# Nanobody design against V-type ATP synthase subunit F from Bacillota

Target sequence: MHMKLITDNRELALGSRLSGIQTREVDEHTDLSEEWNMAVEDTDLGVLYLSKHVAEALQEEIDTFRAKHHRPIVVVLPEQKEN

Starting nanobody, numbered sequentially along the chain: QVQLVESGGGLVQAGDSLRLSCAASGRTFRSKDMGWFRQALGKEREFVAVIGPIFGKTYYTDSVKGRFTISRDNAKNTVYLQMNSLKPEDTAVYYCARAARGAIEASLSPRGMDYWGQGTQVTVSS

All structures and outcomes here come from computational prediction, and none has been measured.

## Step 1: I104K

The starting binder has no reliable pose, so its contacts are unknown. What happens when its CDR3 Ile104 becomes a positively charged lysine?

Prediction: The variant ranks worse. It also lacks a reliable pose, so no contact explains why.

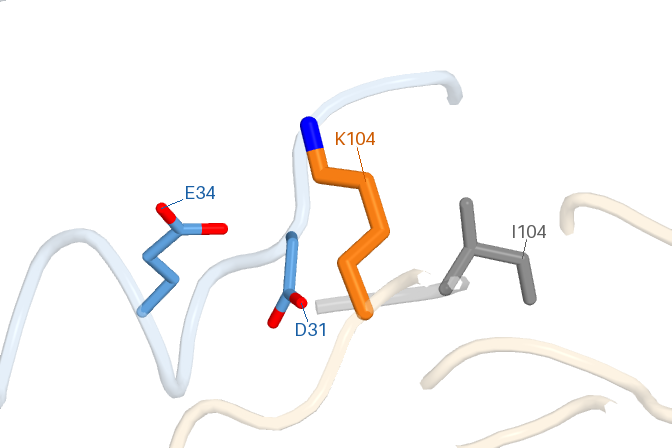
I104K near target Asp31 and Glu34, with the old binder overlaid on the new pose, the old side chain gray, the new orange and target residues blue. Here and below, any dashes link polar atoms that lie close in one sampled model; the discussion ignores those that don't recur across predictions.

## Step 2: F29L, G102Y

How does the binder fare with CDR1 Phe29 trimmed to leucine and CDR3 Gly102 enlarged to tyrosine?

Prediction: Computed binding goes down. Placement stays uncertain, and the two effects cannot be separated.

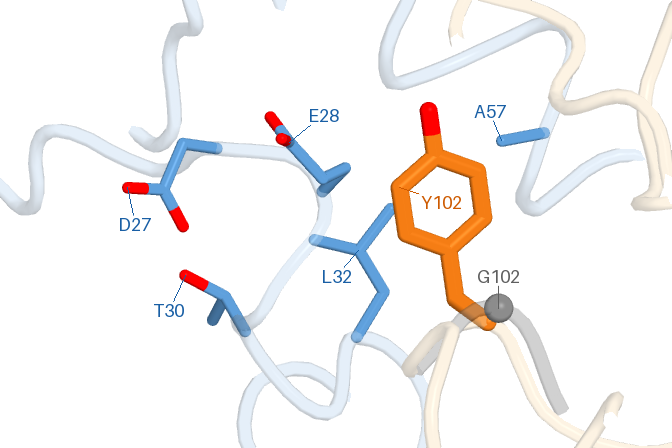
G102Y near target Asp27, Glu28 and Thr30, with the old binder overlaid on the new pose.

## Step 3: G26S, F55Y

What follows from adding hydroxyl groups at binder Gly26 in CDR1 and Phe55 in CDR2?

Prediction: Predicted binding is weaker, with no dependable pose to interpret.

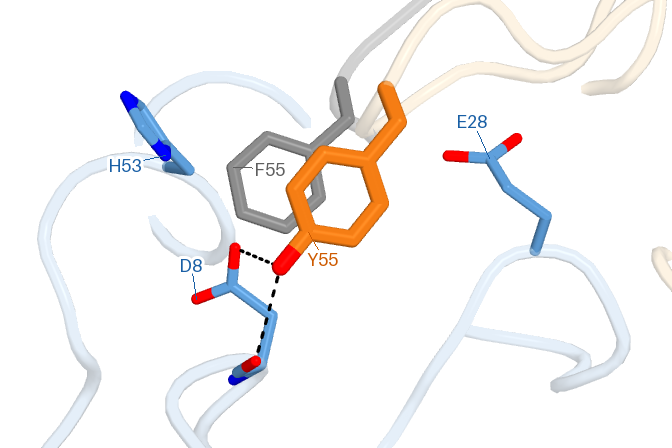
F55Y near target Asp8, Glu28 and His53.

## Step 4: P53W, I104E

What if the binder's CDR2 Pro53 becomes a bulky tryptophan and Ile104 an acidic glutamate?

Prediction: The pair ranks worse, and the docking remains unresolved.

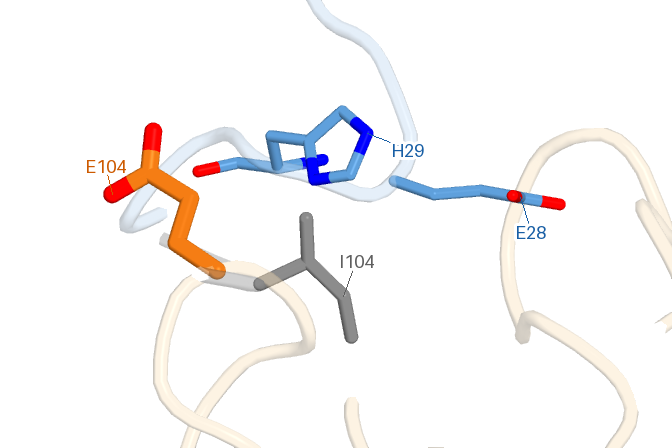
I104E near target Glu28 and His29.

## Step 5: S31F

How does an aromatic ring in place of the binder's small CDR1 Ser31 affect the design?

Prediction: It is predicted to impair binding. No trustworthy contacts emerge, and the starting design remains the incumbent.

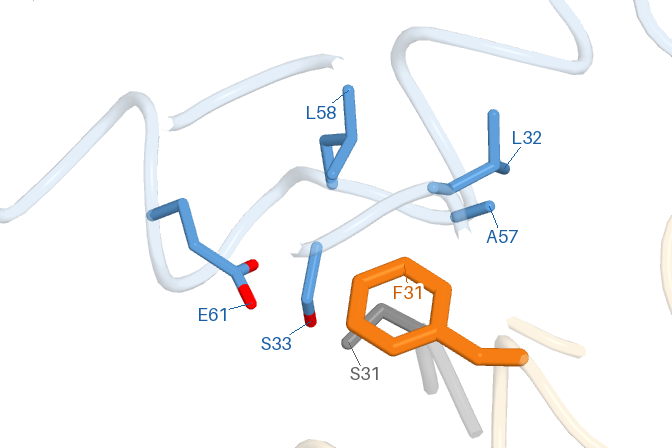
S31F near target Leu32, Ser33 and Glu61.

## Step 6: F55R

What happens when the binder's CDR2 Phe55 trades its ring for arginine's positive charge?

Prediction: The modelled interface improves greatly, making this the incumbent. A defined pose appears, with Arg55 forming a salt bridge to target Asp8 while hydrogen bonding and packing with target His53. These polar bonds, impossible for a phenyl ring, probably anchor the loop.

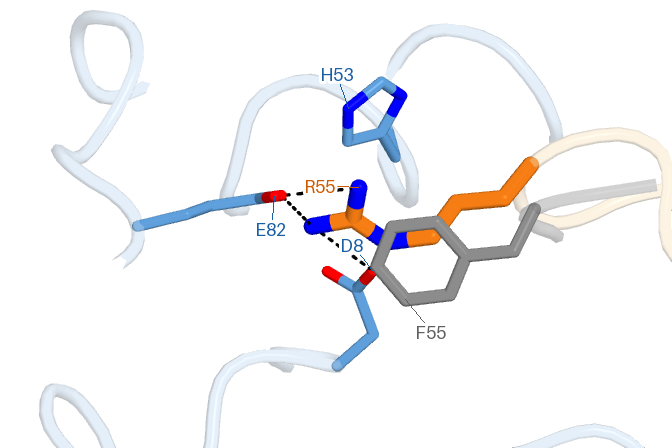
F55R near target Asp8, His53 and Glu82.

## Step 7: K57Y, R101P

Binder Lys57 in CDR2 packs and forms a salt bridge with target Glu28, while CDR3 Arg101 grazes target Asp31. What do tyrosine and proline do here?

Prediction: Computed binding drops sharply and the pose becomes unreliable. Removing two positive charges facing acidic residues is a plausible cause, though proline may also distort CDR3.

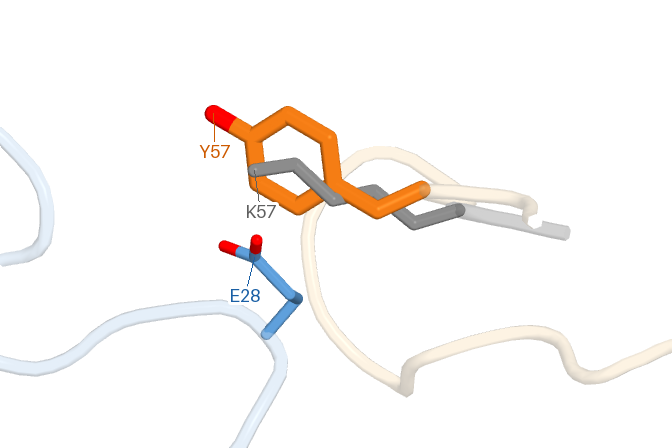
K57Y near target Glu28.

## Step 8: A103N, I104N

In CDR3, Ala103 brushes target residues 28–31, and Ile104 packs on target Glu28, their backbones hydrogen bonded. What if both become asparagine?

Prediction: The variant ranks far worse. Both asparagines merely skim target His29. Although the binder's CDR2 gains backbone bonds to Glu28, position 104's contacts with it and the Lys57 salt bridge disappear, suggesting a loosened grip on this target loop.

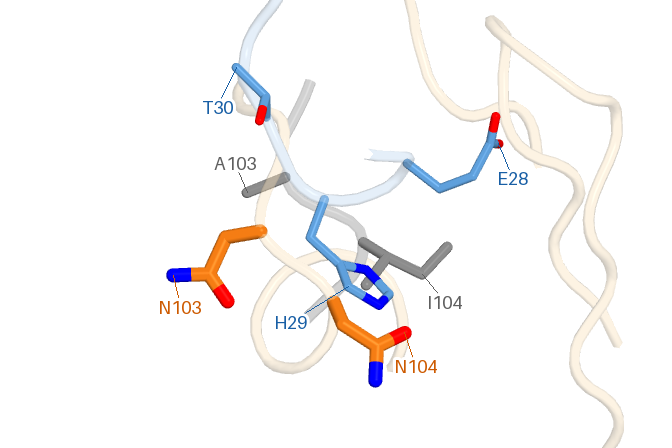
A103N and I104N near target Glu28, His29 and Thr30.

## Step 9: R30G, Y59L, I104L

Binder Arg30 in CDR1 packs on target Gln59 and bonds through its backbone to target Glu60. CDR2 Tyr59 hydrogen bonds to target Glu28, which Ile104 also holds. How do these three mutations fare?

Prediction: Predicted binding is weaker. Leu104 preserves isoleucine's contacts, but Gly30 hardly reaches the target, Leu59 has no lasting contact, and the Lys57 salt bridge breaks. These losses probably outweigh small gains elsewhere.

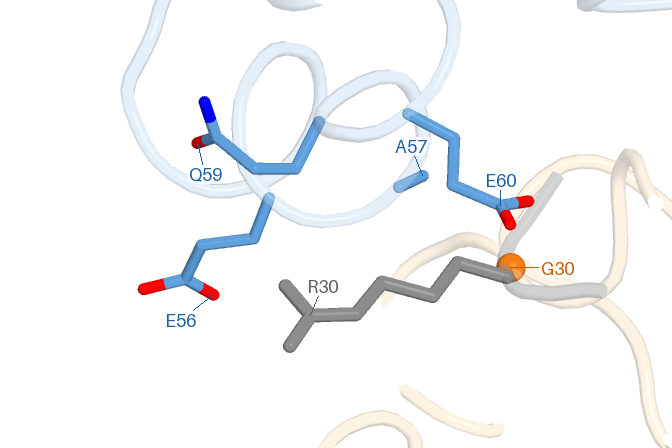
R30G near target Glu56, Gln59 and Glu60.

## Step 10: I54E

CDR2 Ile54 nestles against target Asp8, Val26 and Leu32. What does glutamate do in its place?

Prediction: The modelled interface deteriorates badly, leaving no settled pose. A negative charge likely suits neither the hydrophobic residues nor Asp8.

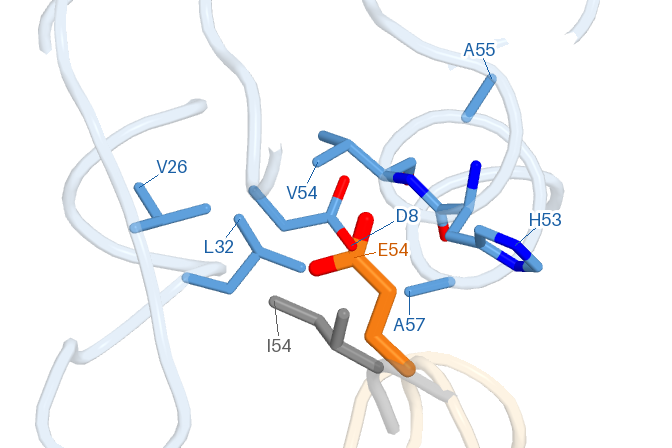
I54E overlaid on the earlier pose, near target Asp8, Val26 and Leu32.

## Step 11: K32R, R55F, A103N

Binder Lys32 in CDR1 grazes target Ser33, Arg55 holds target Asp8 and His53, and Ala103 brushes target residues 28–31. What follows from mutating all three?

Prediction: The design ranks far worse and loses its defined pose. Restoring Phe55 is the likeliest cause given step 6, though the other mutations may contribute.

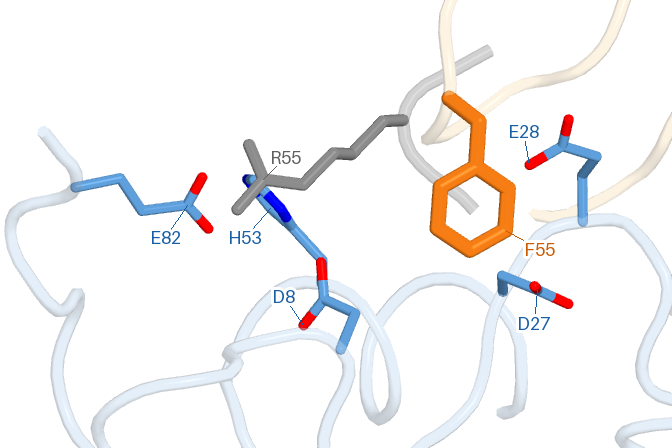
R55F near target Asp8, Glu28 and His53.

## Step 12: P53G, R55L, K57N

In CDR2, Pro53 lightly touches target Ala57, while Arg55 and Lys57 pair with target Asp8 and Glu28. How do glycine, leucine and asparagine compare?

Prediction: Predicted binding is much weaker, and the binder shifts. Gly53 has no steady partner, Leu55 only skims Glu28, and Asn57 packs and hydrogen bonds with it. That neutral bond apparently cannot replace two salt bridges.

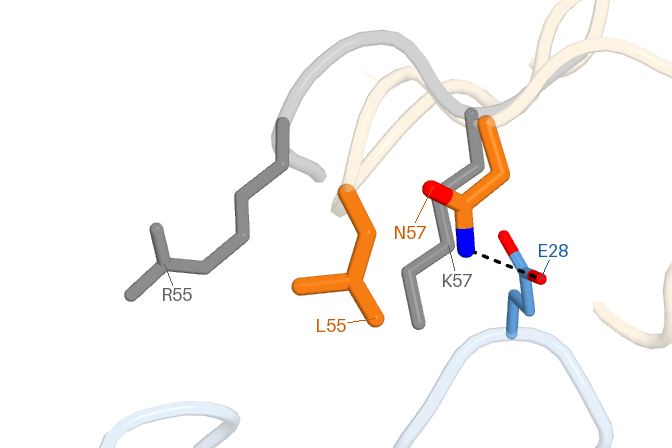
R55L and K57N near target Glu28, with the old binder overlaid on the new pose.

## Step 13: R30K, Y59P

Binder Arg30 contacts target Gln59 and Glu60, and binder Tyr59 bonds to target Glu28. What if they become lysine and proline?

Prediction: Computed binding goes down. Lys30 gains a salt bridge to Glu60, but Pro59 loses touch with the target. The Lys57 salt bridge and Arg55's hydrogen bond to His53 also vanish, perhaps because proline disturbs CDR2.

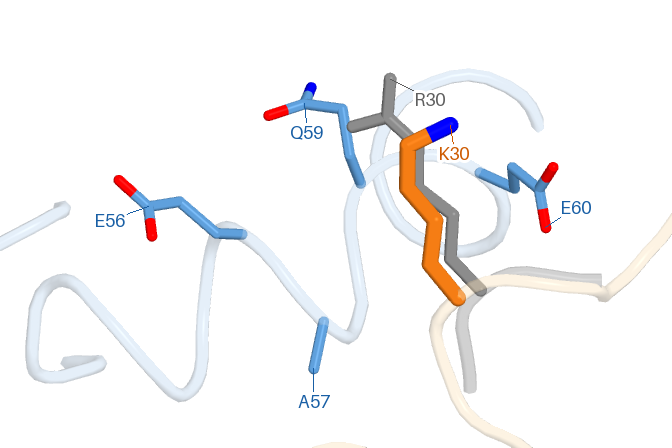
R30K near target Ala57, Gln59 and Glu60.

## Step 14: T28G, I54L, A103N

The backbone of CDR1 Thr28 bonds to target Glu60, Ile54 packs on target Asp8, Val26 and Leu32, and Ala103 brushes target residues 28–31. How does this combination fare?

Prediction: It ranks better and becomes the incumbent. Gly28 keeps the backbone bond, and Asn103 packs on target His29. Leu54 gives up Leu32 but adds target Asp27, His53 and Val54. Broader packing may explain the gain, although no mutation is isolated.

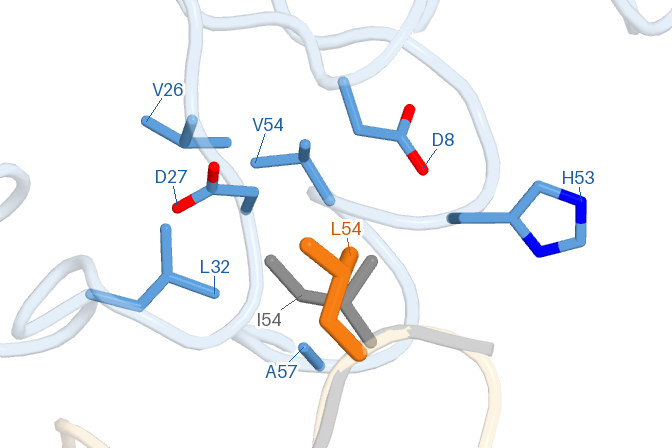
I54L near target Asp8, Val26, Asp27, His53 and Val54.

## Step 15: Y59W, E105S

Binder Tyr59 now both packs and hydrogen bonds with target Glu28, while CDR3 Glu105 bonds to target His29. What do tryptophan and serine change?

Prediction: Predicted binding is stronger, and both mutations join the incumbent. Trp59 keeps only the packing and Ser105 just grazes His29, but binder Gly102 gains backbone-to-backbone bonds with target Thr30 and Asp31. The larger ring, or one less negative charge near this acidic loop, may help.

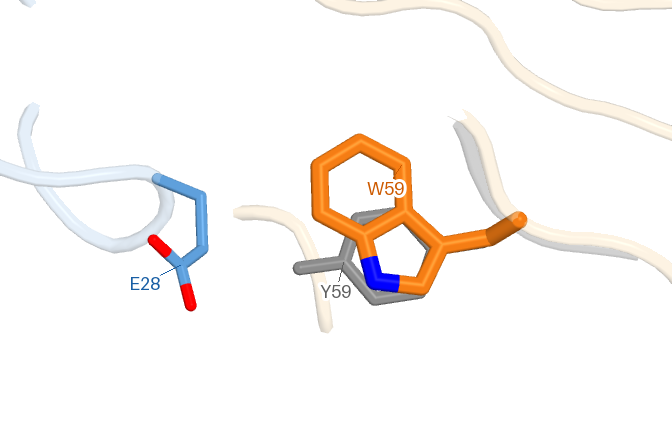
Y59W near target Glu28.

## Step 16: S31K, P53D

Binder Ser31 hydrogen bonds to target Glu61, and Pro53 lies lightly against target Leu32 and Ala57. What happens with charges at both positions?

Prediction: The modelled interface deteriorates severely, and placement becomes uncertain. Lysine may be too large despite its complementary charge, or aspartate may suit the nonpolar neighbours poorly.

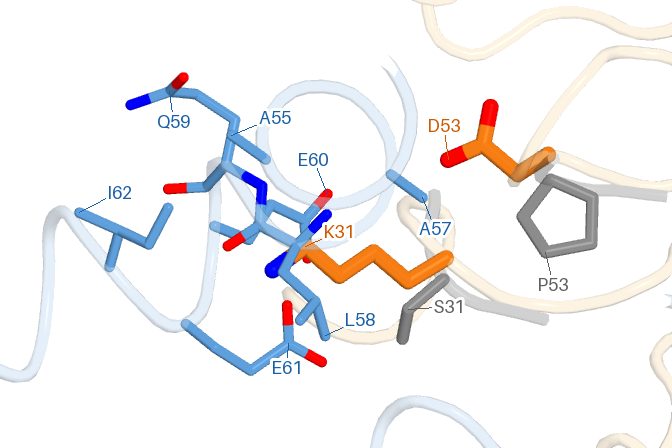
S31K and P53D overlaid on the earlier pose, near target Ala57, Glu60 and Glu61.

## Step 17: S105N

Binder Ser105 makes only glancing contact with target His29. How does asparagine compare?

Prediction: Computed binding is essentially unchanged, so the incumbent keeps serine. Asn105 touches His29 just as lightly, suggesting a peripheral position.

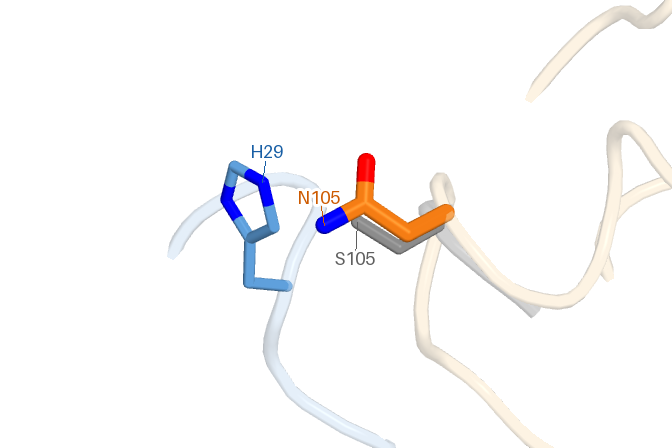
S105N near target His29.

## Step 18: S31H, L54P

Binder Ser31 bonds to target Glu61, and Leu54 packs on target Asp8, Asp27, His53 and Val54. What do histidine and proline do?

Prediction: The pair is predicted to impair binding greatly, and no credible pose remains. Proline could sacrifice packing and bend CDR2, while histidine could crowd serine's site.

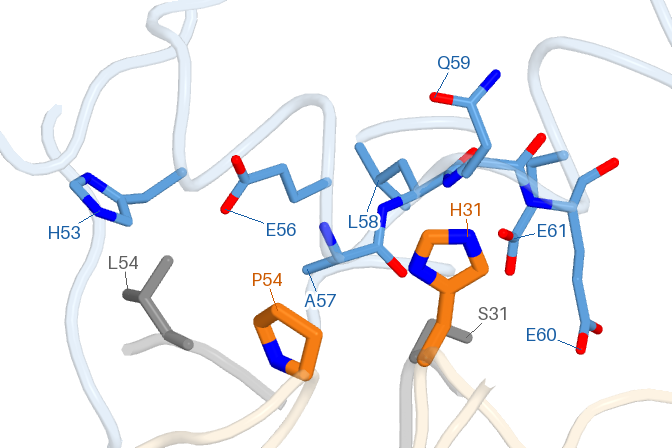
L54P and S31H overlaid on the earlier pose, near target His53, Ala57 and Glu61.

## Step 19: W59T

Binder Trp59 rests against target Glu28. What happens with the smaller threonine?

Prediction: The variant ranks worse. Thr59 makes no lasting contact, and the Lys57 salt bridge breaks, as it did alongside leucine and proline at 59. An aromatic ring here probably supports that bridge.

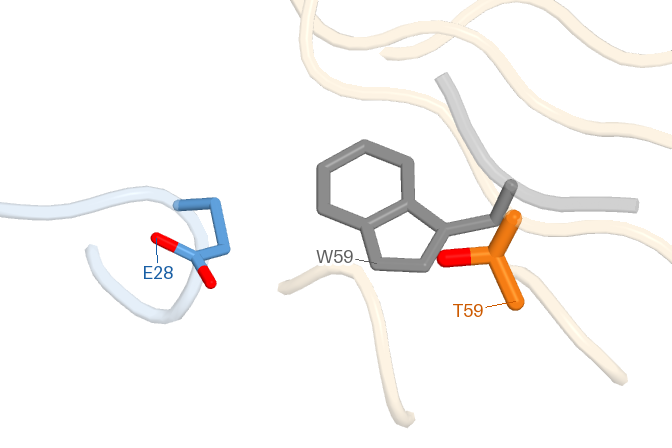
W59T near target Glu28.

## What this target wants from a binder

The best design comes from step 15, carries T28G, I54L, F55R, Y59W, A103N and E105S, and ranks far better than the start, with a confidently modelled interface.

Final sequence: QVQLVESGGGLVQAGDSLRLSCAASGRGFRSKDMGWFRQALGKEREFVAVIGPLRGKTWYTDSVKGRFTISRDNAKNTVYLQMNSLKPEDTAVYYCARAARGNISASLSPRGMDYWGQGTQVTVSS

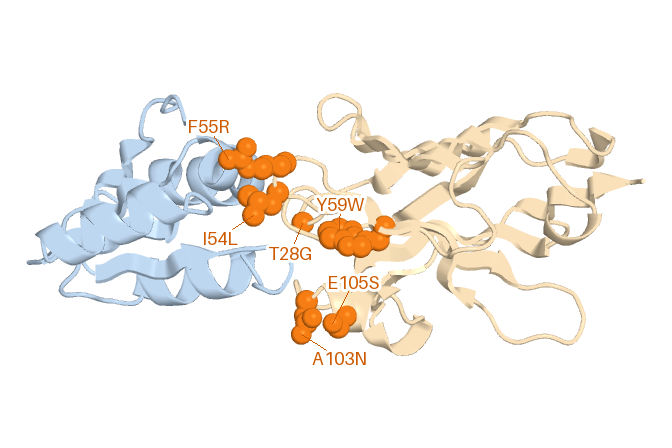
The final complex, with the target pale blue, the binder pale orange and side chains that differ from the start as orange spheres.

The predictions favor positive charges placed against this acidic surface. The clearest case is binder Arg55, which engages target Asp8 and His53. Binder Lys57 pairs with target Glu28, and Arg101 with target Glu34.

They also favor an aliphatic side chain at binder position 54 and an aromatic one at 59. In CDR3, binder Ile104 packs on target Glu28 and His29, and joins Gly102 in backbone bonding to that loop. In CDR1, binder Arg27, Gly28, Arg30 and Ser31 hydrogen bond along the target helix from Glu56 to Thr64, while Lys32 reaches target Ser33. Position 105 accepts serine or asparagine.

The predictions argue against losing Arg55, putting an acid at 54 or removing the ring at 59. Bulky residues at 31, charges at 104 and new prolines also appear unfavorable, though that evidence comes from combined mutations or uncertain poses.